The target is a response regulator transcription factor from an Anaerolineae bacterium, possibly only one domain of it. Proteins of this family typically switch genes on or off in response to a signal, often the phosphorylation of an aspartate.

Target sequence: MSSAGNDVITVLIADDTLIAREGLKSILEGVRGIQVIGEASSAQEAVQLALERQPDVVLMDLLWHGDDTAGIEATRQITRNRPETKVLLVTVYPQLISKAREAGATAALEKGFSKDDLVNLIRHVHRTQRFTVARFGDDVANTIGLPPQEALTPREEQVLQLLVEGKAVREIALALSIAPSTVKNHVQSIYGKLQVSNRAEAVRKAMRAGIVR

The binder is a 93-residue helical minibinder.

Starting binder sequence: ELLEEFEANSSDADRRAFAIIKRGVEFAKKGLADEFFEFLDEKGVSESELELLMEVALELSKRSKSESEIYARIFLRLLIYRKRQRYERFRRQ

The two are predicted to dock like this:
């Protein structure tokens, strides 16, 4: 921000896997006005490079070598020491997004995004201080005002409704024509978004909040 | 076109990866991200297979002149799916 006349948004990619870093770098390569200036393979290295190279945006993964606190702590250290550096999360777990937001993250990406979505979000977070959760496929203007980051997808709403109706995982799988393992994945996502740990809690919270019919 | 050319010259393991990516292209053209993730769940893809899928999708995005964007979208969907799977395994420990 204080660098007047800077037309290029500089990006640091922080992820513990090579294919993720190579892919994100390749996808951003040649994009007008965006330049990847570093890659970090550990959360500590992400902090070091962010402070040293002063990127405009850090693409931050939150789970590092089986540690779900390292990315959050790295986010906190970066934003505390360089508030002008925006941290953009690449994650799908709502409970981690909430903690990262408290640590100063500027935005988070959810599933289904395209290259254009990524590029547009990078440009958006560079221009603003407001926290944004990007839910691709929805009206972006409405999501800038930030609906609850724990919003269920339409498929998750279907699964939750069937859970409330007392259906077993196998029955839900049959009703939706999907595998039982897929239902279990949806159930875990629902539990994370509702911040509960079992079915009884999920059903109780859903009924109290009016999320189901 | 480019996907079909790679598929024709590939091992059985690579053919499975190309088939999965081909299905992913169908989902991406329709904007159906959840359905692609459900398809991956049904296939029971391992972490090593996910990395292969990501490598293939990335290579296709680099080499395709006319469909680079769709393959990049497939790569990004695979990236997010892999992060989800890794976190779910972490939480179950």
């Amino acid at each position: 921000m204080s660098s007047a006349g800077n037309d290029v948004i500089t990006v640091l990619i922080a992820d513990d896997t090579l294919i993720a870093r190579e892919g994100l770098k390749s996808i951003l390569e040649g994009v007008r006005g965006i330049q990847v200036i570093g890659e970090a393979s550990s959360a500590q290295e992400a902090v070091q490079l962010a402070l040293e190279r002063q990127p405009d945006v850090v693409l931050m993964d939150l789970l590092w070598h089986g540690d779900d606190t390292a990315g959050i702590e790295a986010t906190r250290q970066i934003t505390r020491n360089r508030p002008e550096t925006k941290v953009l999360l690449v994650t799908v777990y709502p409970q981690l997004i909430s903690k990262a937001r408290e640590a100063g993250a500027t935005a988070a990406l959810e599933k289904g995004f395209s290259k254009d979505d990524l590029v547009n979000l990078i440009r958006h977070v560079h221009r603003t201080q407001r926290f944004t959760v990007a839910r691709f496929g929805d009206d972006v203007a409405n999501t800038i005002g930030l609906p609850p980051q724990e919003a269920l997808t339409p498929r998750e709403e279907q699964v939750l409704q069937l859970l409330v109706e007392g259906k077993a995982v196998r029955e839900i799988a049959l009703a939706l024509s999907i595998a039982p393992s897929t239902v279990k994945n949806h159930v875990q996502s629902i539990y994370g978004k509702l911040q509960v740990s079992n079915r009884a809690e999920a059903v109780r919270k859903a009924m109290r909040a009016g999320i189901v019919r | 076109e480019l996907l079909e050319e790679f598929e024709a010259n590939s091992s059985d393991a690579d053919r499975r990866a190309f088939a999965i990516i081909k299905r992913g292209v169908e989902f991406a053209k329709k904007g159906l991200a959840d359905e692609f993730f459900e398809f991956l769940d049904e296939k029971g893809v391992s972490e090593s297979e996910l990395e292969l899928l990501m490598e293939v999708a990335l290579e296709l995005s680099k080499r395709s002149k006319s469909e680079s964007e769709i393959y990049a979208r497939i790569f990004l969907r695979l990236l997010i799916y892999r992060k989800r799977q890794r976190y779910e395994r972490f939480r179950r420990q």

The site on the target combines a helix running from I19 to I27, loops carrying the acidic residues D16, D61, D67 and D68, and a stretch from V90 to Y93 and on to S114. R155 and its neighbours lie at one edge. In the starting model, binder helix 5 covers most of this surface, while helices 3 and 4 reach the edges. Structures and binding effects alike are computed by a structure prediction model; nothing here has been measured.

The starting binder is the first parent. Each trial is compared with the current parent.

## Trial 1: R73Q/F90I/R91Y

All three mutations are on helix 5. In the parent, F90 lies against the target's L63, G66 and D68, while R73 and R91 make only marginal contact, near F113/S114 and Q95. If R73Q/F90I/R91Y is made, the binder is predicted to bind the target about equally well, so the parent stays. Q73 gains an H-bond to the backbone of G112, I90 keeps L63 and G66, and Y91 finds no lasting partner. Isoleucine is still greasy, which probably lets it stand in for F90.

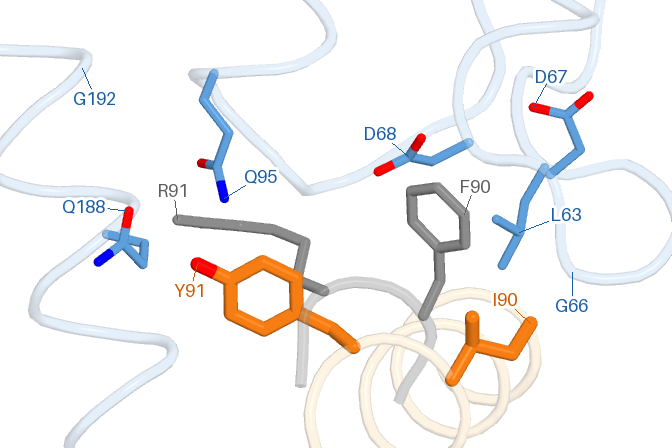
F90I and R91Y beside the target's L63, G66, D68 and Q95, with the old side chains gray, the new ones orange and the target's residues blue. Each close-up shows one of several predicted models, with close polar atoms joined by dashes; the text follows the consensus of the predictions, so the two can differ.

## Trial 2: M54G/I80V

M54, on helix 4, covers the target's I19. I80, on helix 5, sits against V92, K111 and F113. Under M54G/I80V, binding to the target is predicted to be worse, and the parent stays. G54 touches nothing, and V80 loses V92. Both mutations remove greasy bulk, a likely reason for the loss, though the two effects can't be separated. New polar contacts from D34 to T153 and from E35 to R155 don't make up for it.

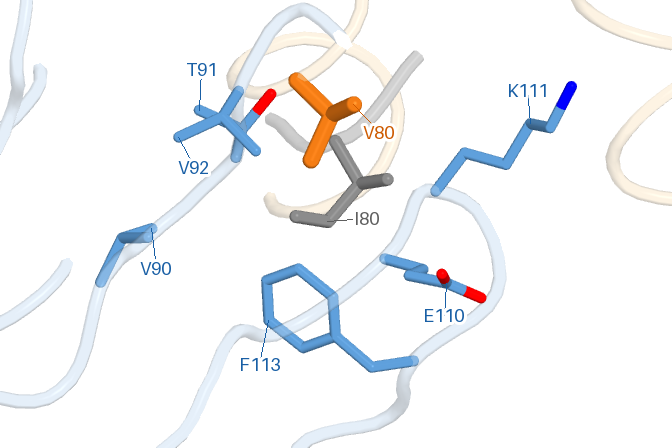
I80V beside the target's V90, V92, K111 and F113.

## Trial 3: E38K/E42A/F75L

On helix 3, E38 forms a salt bridge with the target's R155, and E42 touches nothing steadily. On helix 5, F75 fills a spot among I19, G23 and I27. The binder is changed by E38K/E42A/F75L, and what follows for binding is a predicted impairment. The parent stays. K38 loses its partner and L75 loses I19. Placing a positive charge near R155 and trimming an aromatic ring are both plausible causes.

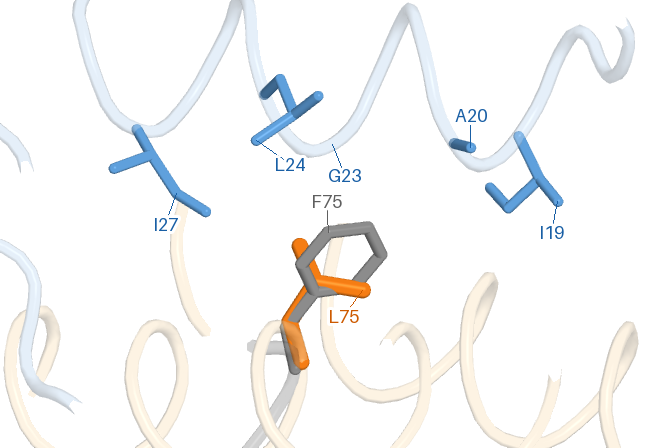
F75L beside the target's I19, G23 and I27.

## Trial 4: A72S/R77K/K83Y

These three are on helix 5. A72 rests on the target's I27, R77 only grazes G112, and K83 forms salt bridges with D15 and D61 while lying along V90. Binding-wise, the A72S/R77K/K83Y variant is predicted to be impaired, and the parent stays. S72 loosens its hold on I27, K77 gains a salt bridge with D138, and Y83 gains an H-bond to D15 and touches T91. Tyrosine can't replace lysine's positive charge between two aspartates, which may be what costs the binder here.

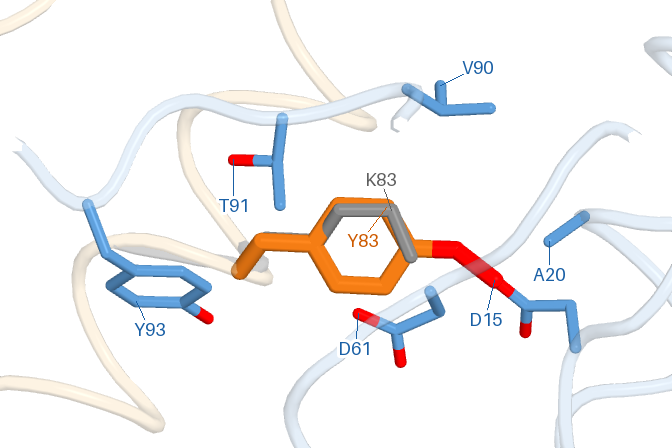
K83Y beside the target's D15, D61, V90, T91 and Y93.

## Trial 5: E35Q/D41E

Both residues are on helix 3 and make slight contact at most: E35 with the target's R155, D41 with T182. If the binder takes on E35Q/D41E, its engagement with the target will likely be preserved, with little change either way. The parent stays. Neither new side chain holds a target residue. With so little contact to begin with, there was probably little to lose.

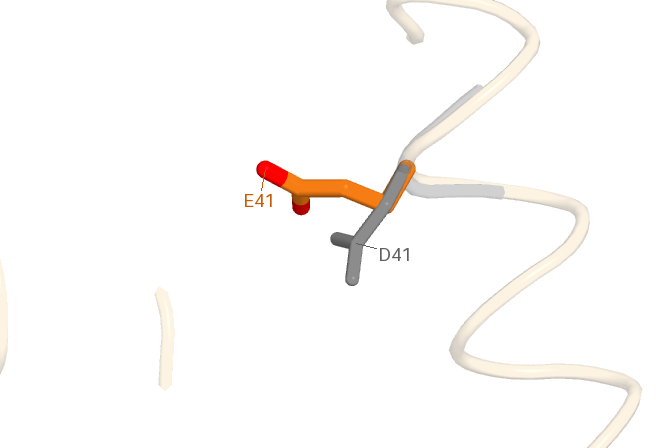
D41E, with the old binder laid onto the new pose; no target residue is close enough to be drawn.

## Trial 6: F75L/L76I

These neighbours on helix 5 both face the target: F75 meets I19, G23 and I27, and L76 meets I27, F113 and S114. If F75L/L76I is made, the binder is predicted to bind the target far worse, and the parent stays. L75 keeps only G23, and I76 gives up S114. Nearby, L58 moves from G23 to I19 and E22, and L79 lets go of L24. Leucine is smaller than phenylalanine and probably fills the greasy surface less well, but L76I may share the blame.

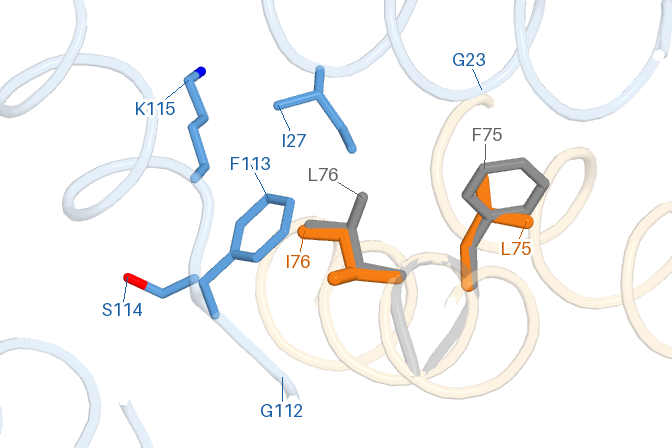
F75L and L76I beside the target's G23, I27, F113 and S114, with the old binder laid onto the new pose.

## Trial 7: S61Y/I80M

S61, on helix 4, has no steady contact with the target. I80 sits against V92, K111 and F113, as before. Under S61Y/I80M, binding to the target is predicted to be better, and this variant becomes the parent. Y61 now covers S26 and I27 and forms an H-bond to K115. M80 keeps all its old contacts and adds V90, T91 and E110. Longer side chains with more surface to bury probably explain the gain, but the trial doesn't show which mutation matters more.

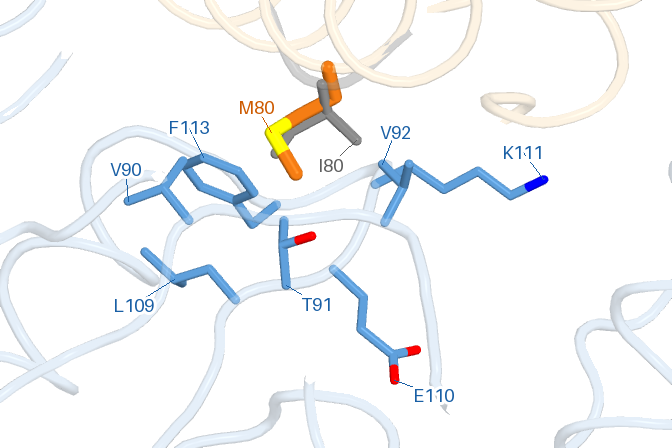
I80M beside the target's V90, T91, V92, E110, K111 and F113.

## Trial 8: E42W/Y61W/K83Y

E42, on helix 3, now skims the target's S177 to A179. Y61 has its new contacts with S26, I27 and K115, and K83 its salt bridges with D15 and D61. The binder is changed by E42W/Y61W/K83Y, and what follows for binding is a large predicted impairment. The parent stays. W42 touches nothing, W61 loses the H-bond to K115, and Y83 has an H-bond to D15 but no salt bridge. The whole pose shifts, and D34 loses its salt bridge with K111. The lost lysine charge is again a plausible factor, but the shift blurs any single cause.

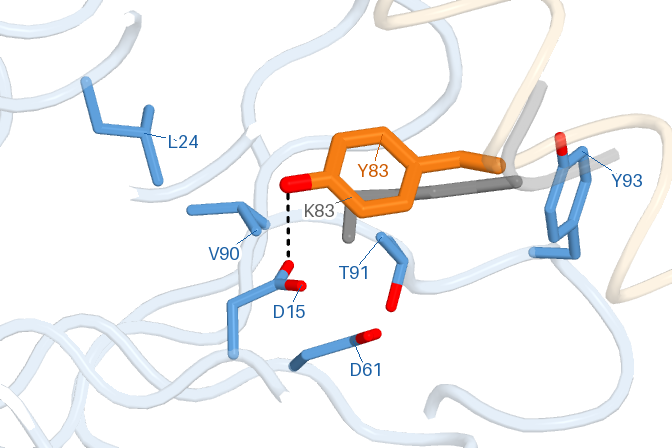
K83Y beside the target's D15, D61, V90, T91 and Y93.

## Trial 9: A72S/L78V

A72 rests on the target's I27, while L78, also on helix 5, makes no steady contact. Binding-wise, the A72S/L78V variant is predicted to be roughly unchanged, and the parent stays. S72 still covers I27, and V78 remains out of contact. Serine is nearly as small as alanine, so it probably fits the same space.

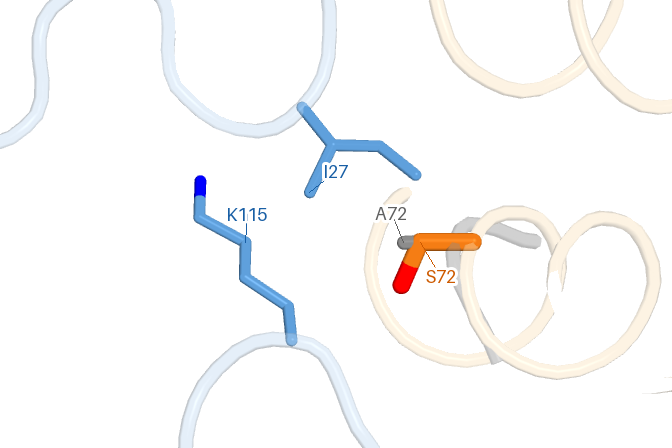
A72S beside the target's I27 and K115.

## Trial 10: E35Q/F90M

In this parent, E35 forms a salt bridge with the target's R155, and F90 still covers L63, G66 and D68. If the binder takes on E35Q/F90M, its engagement with the target will likely be preserved, at about the parent's level. The parent stays. Q35 drops R155 altogether, while M90 keeps all three of F90's contacts. Methionine is also large and greasy, which probably suits this patch.

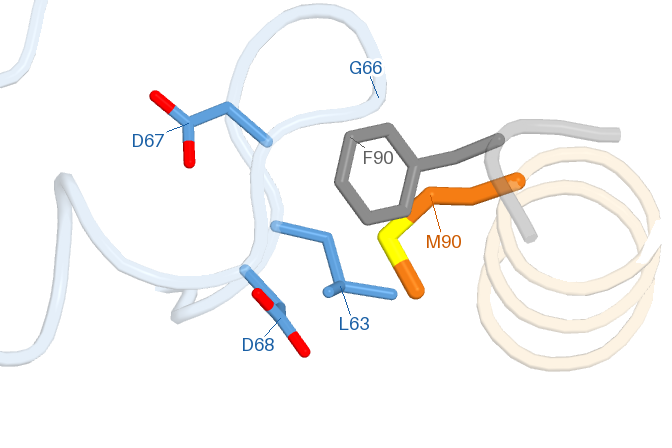
F90M beside the target's L63, G66, D67 and D68.

## Trial 11: A33V/R77W/L79M

A33, on helix 3, and R77, on helix 5, both just brush the target's G112. L79 lies against A20 and L24. If A33V/R77W/L79M is made, the binder is predicted to bind the target better, and this variant becomes the parent. V33 now covers K111, G112 and F136. W77 lies on G112 and forms an H-bond to its backbone, while M79 keeps the contacts of L79. The extra greasy surface around G112 is the likeliest reason, though the three mutations are not tested apart.

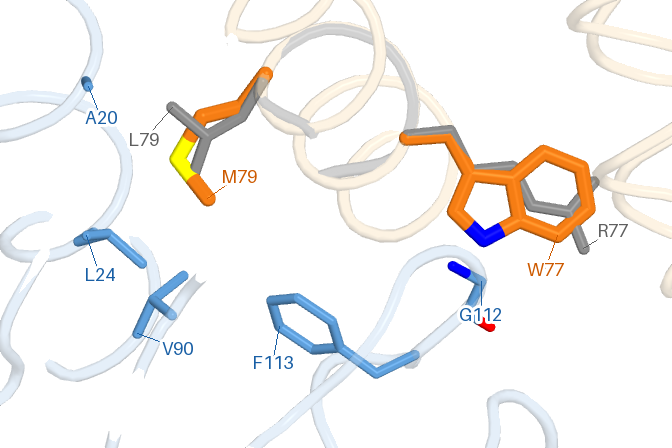
R77W and L79M beside the target's A20, L24, G112 and F113.

## Trial 12: G31N/F90Y

G31 is in a loop with no steady target contact, and F90 covers L63, G66 and D68. Under G31N/F90Y, binding to the target is predicted to be largely unaffected, and the parent stays. N31 only grazes G112. Y90 keeps F90's contacts and adds an H-bond to D68, but W77 loses its own to G112. The contacts don't show whether these changes offset each other.

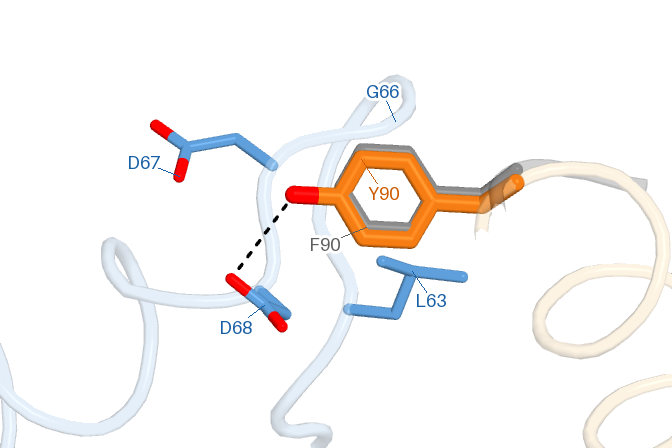
F90Y beside the target's L63, G66, D67 and D68.

## Trial 13: V33F/F37A/F90Y

On helix 3, V33 covers the target's K111, G112 and F136, and F37 also lies on K111. F90 is as before. The binder is changed by V33F/F37A/F90Y, and what follows for binding is, by prediction, no clear net effect. The parent stays. F33 loses F136, A37 touches nothing, and Y90 again gains an H-bond to D68. K111 is still covered by F33, which may be why losing F37 costs little.

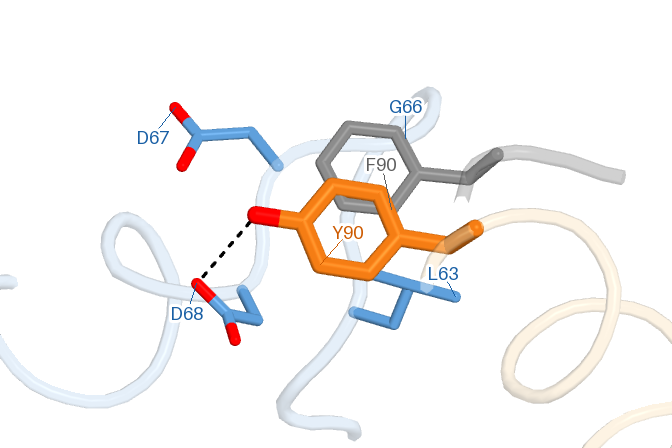
F90Y beside the target's L63, G66, D67 and D68, in the variant that also carries V33F and F37A.

## Trial 14: E4D/V33F/S66D

E4, on helix 1, and S66, in a loop, have no steady contact with the target. V33 has its three. Binding-wise, the E4D/V33F/S66D variant is predicted to be about the same, and the parent stays. D4 and D66 remain out of contact, and F33 keeps K111 and G112 but not F136. Both valine and phenylalanine are greasy, so either probably suits this spot.

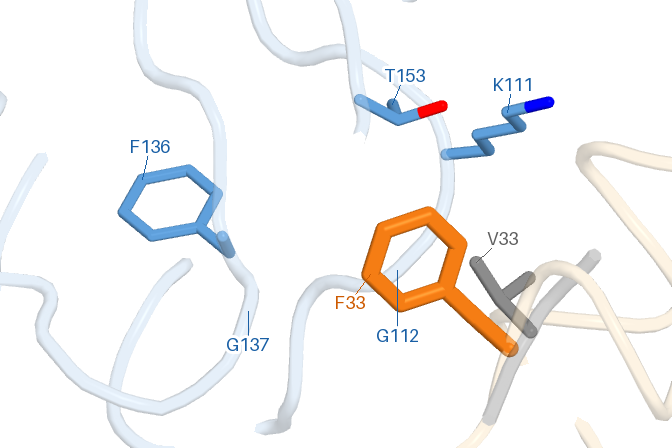
V33F beside the target's K111, G112 and F136.

## Trial 15: E4D/F90Y

E4 is away from the target, and F90 covers L63, G66 and D68. If the binder takes on E4D/F90Y, its engagement with the target will likely be preserved, with no clear change. The parent stays. Y90 gains the H-bond to D68 once more. That bond apparently adds little, perhaps because Y87 already has one to the same residue.

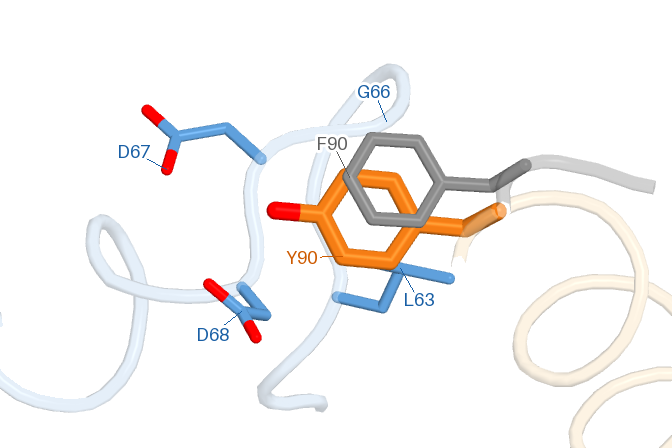
F90Y beside the target's L63, G66, D67 and D68, in the variant that also carries E4D.

## Where it ends

The best design is the variant from trial 11, predicted to bind better than the starting binder. It carries A33V, S61Y, R77W, L79M and I80M.

Final binder sequence: ELLEEFEANSSDADRRAFAIIKRGVEFAKKGLVDEFFEFLDEKGVSESELELLMEVALELYKRSKSESEIYARIFLWLMMYRKRQRYERFRRQ

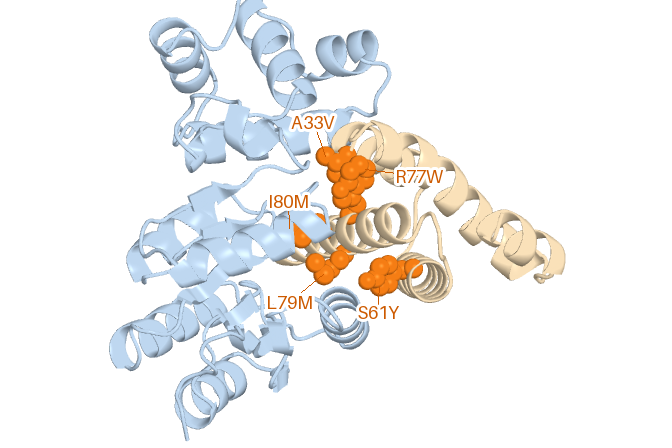
The whole final complex, with the target pale blue, the binder pale orange and the side chains that differ from the start shown as orange spheres.

## What this target wants from a binder

The predictions favor a broad greasy face on helix 5. An aromatic residue at 75 suits the target's I19, G23 and I27: both variants with F75L are predicted to be worse, though each carried other mutations. Position 80 seems to want a long greasy side chain such as methionine against V90, V92 and F113, and valine is best avoided. Leucine is the safer choice at 76.

Position 83 calls for a positive charge facing D15 and D61. Both variants with K83Y are predicted to be worse, even though the tyrosine makes an H-bond to D15. At 38, a negative charge suits R155 and a positive one is best avoided, with the caveat that E38K was tried only alongside F75L.

Around the edges, tyrosine at 61 can reach I27 and K115, and greasy side chains at 33 and 77 can cover G112. These came in with other mutations, so their separate worth is unknown.

Other positions are forgiving. Isoleucine, methionine and tyrosine all stand in for F90, serine is tolerated at 72, and glutamine is tolerated at 35 despite the lost salt bridge. A new contact is therefore no promise of better predicted binding; what matters more is keeping the greasy core filled and the charges matched.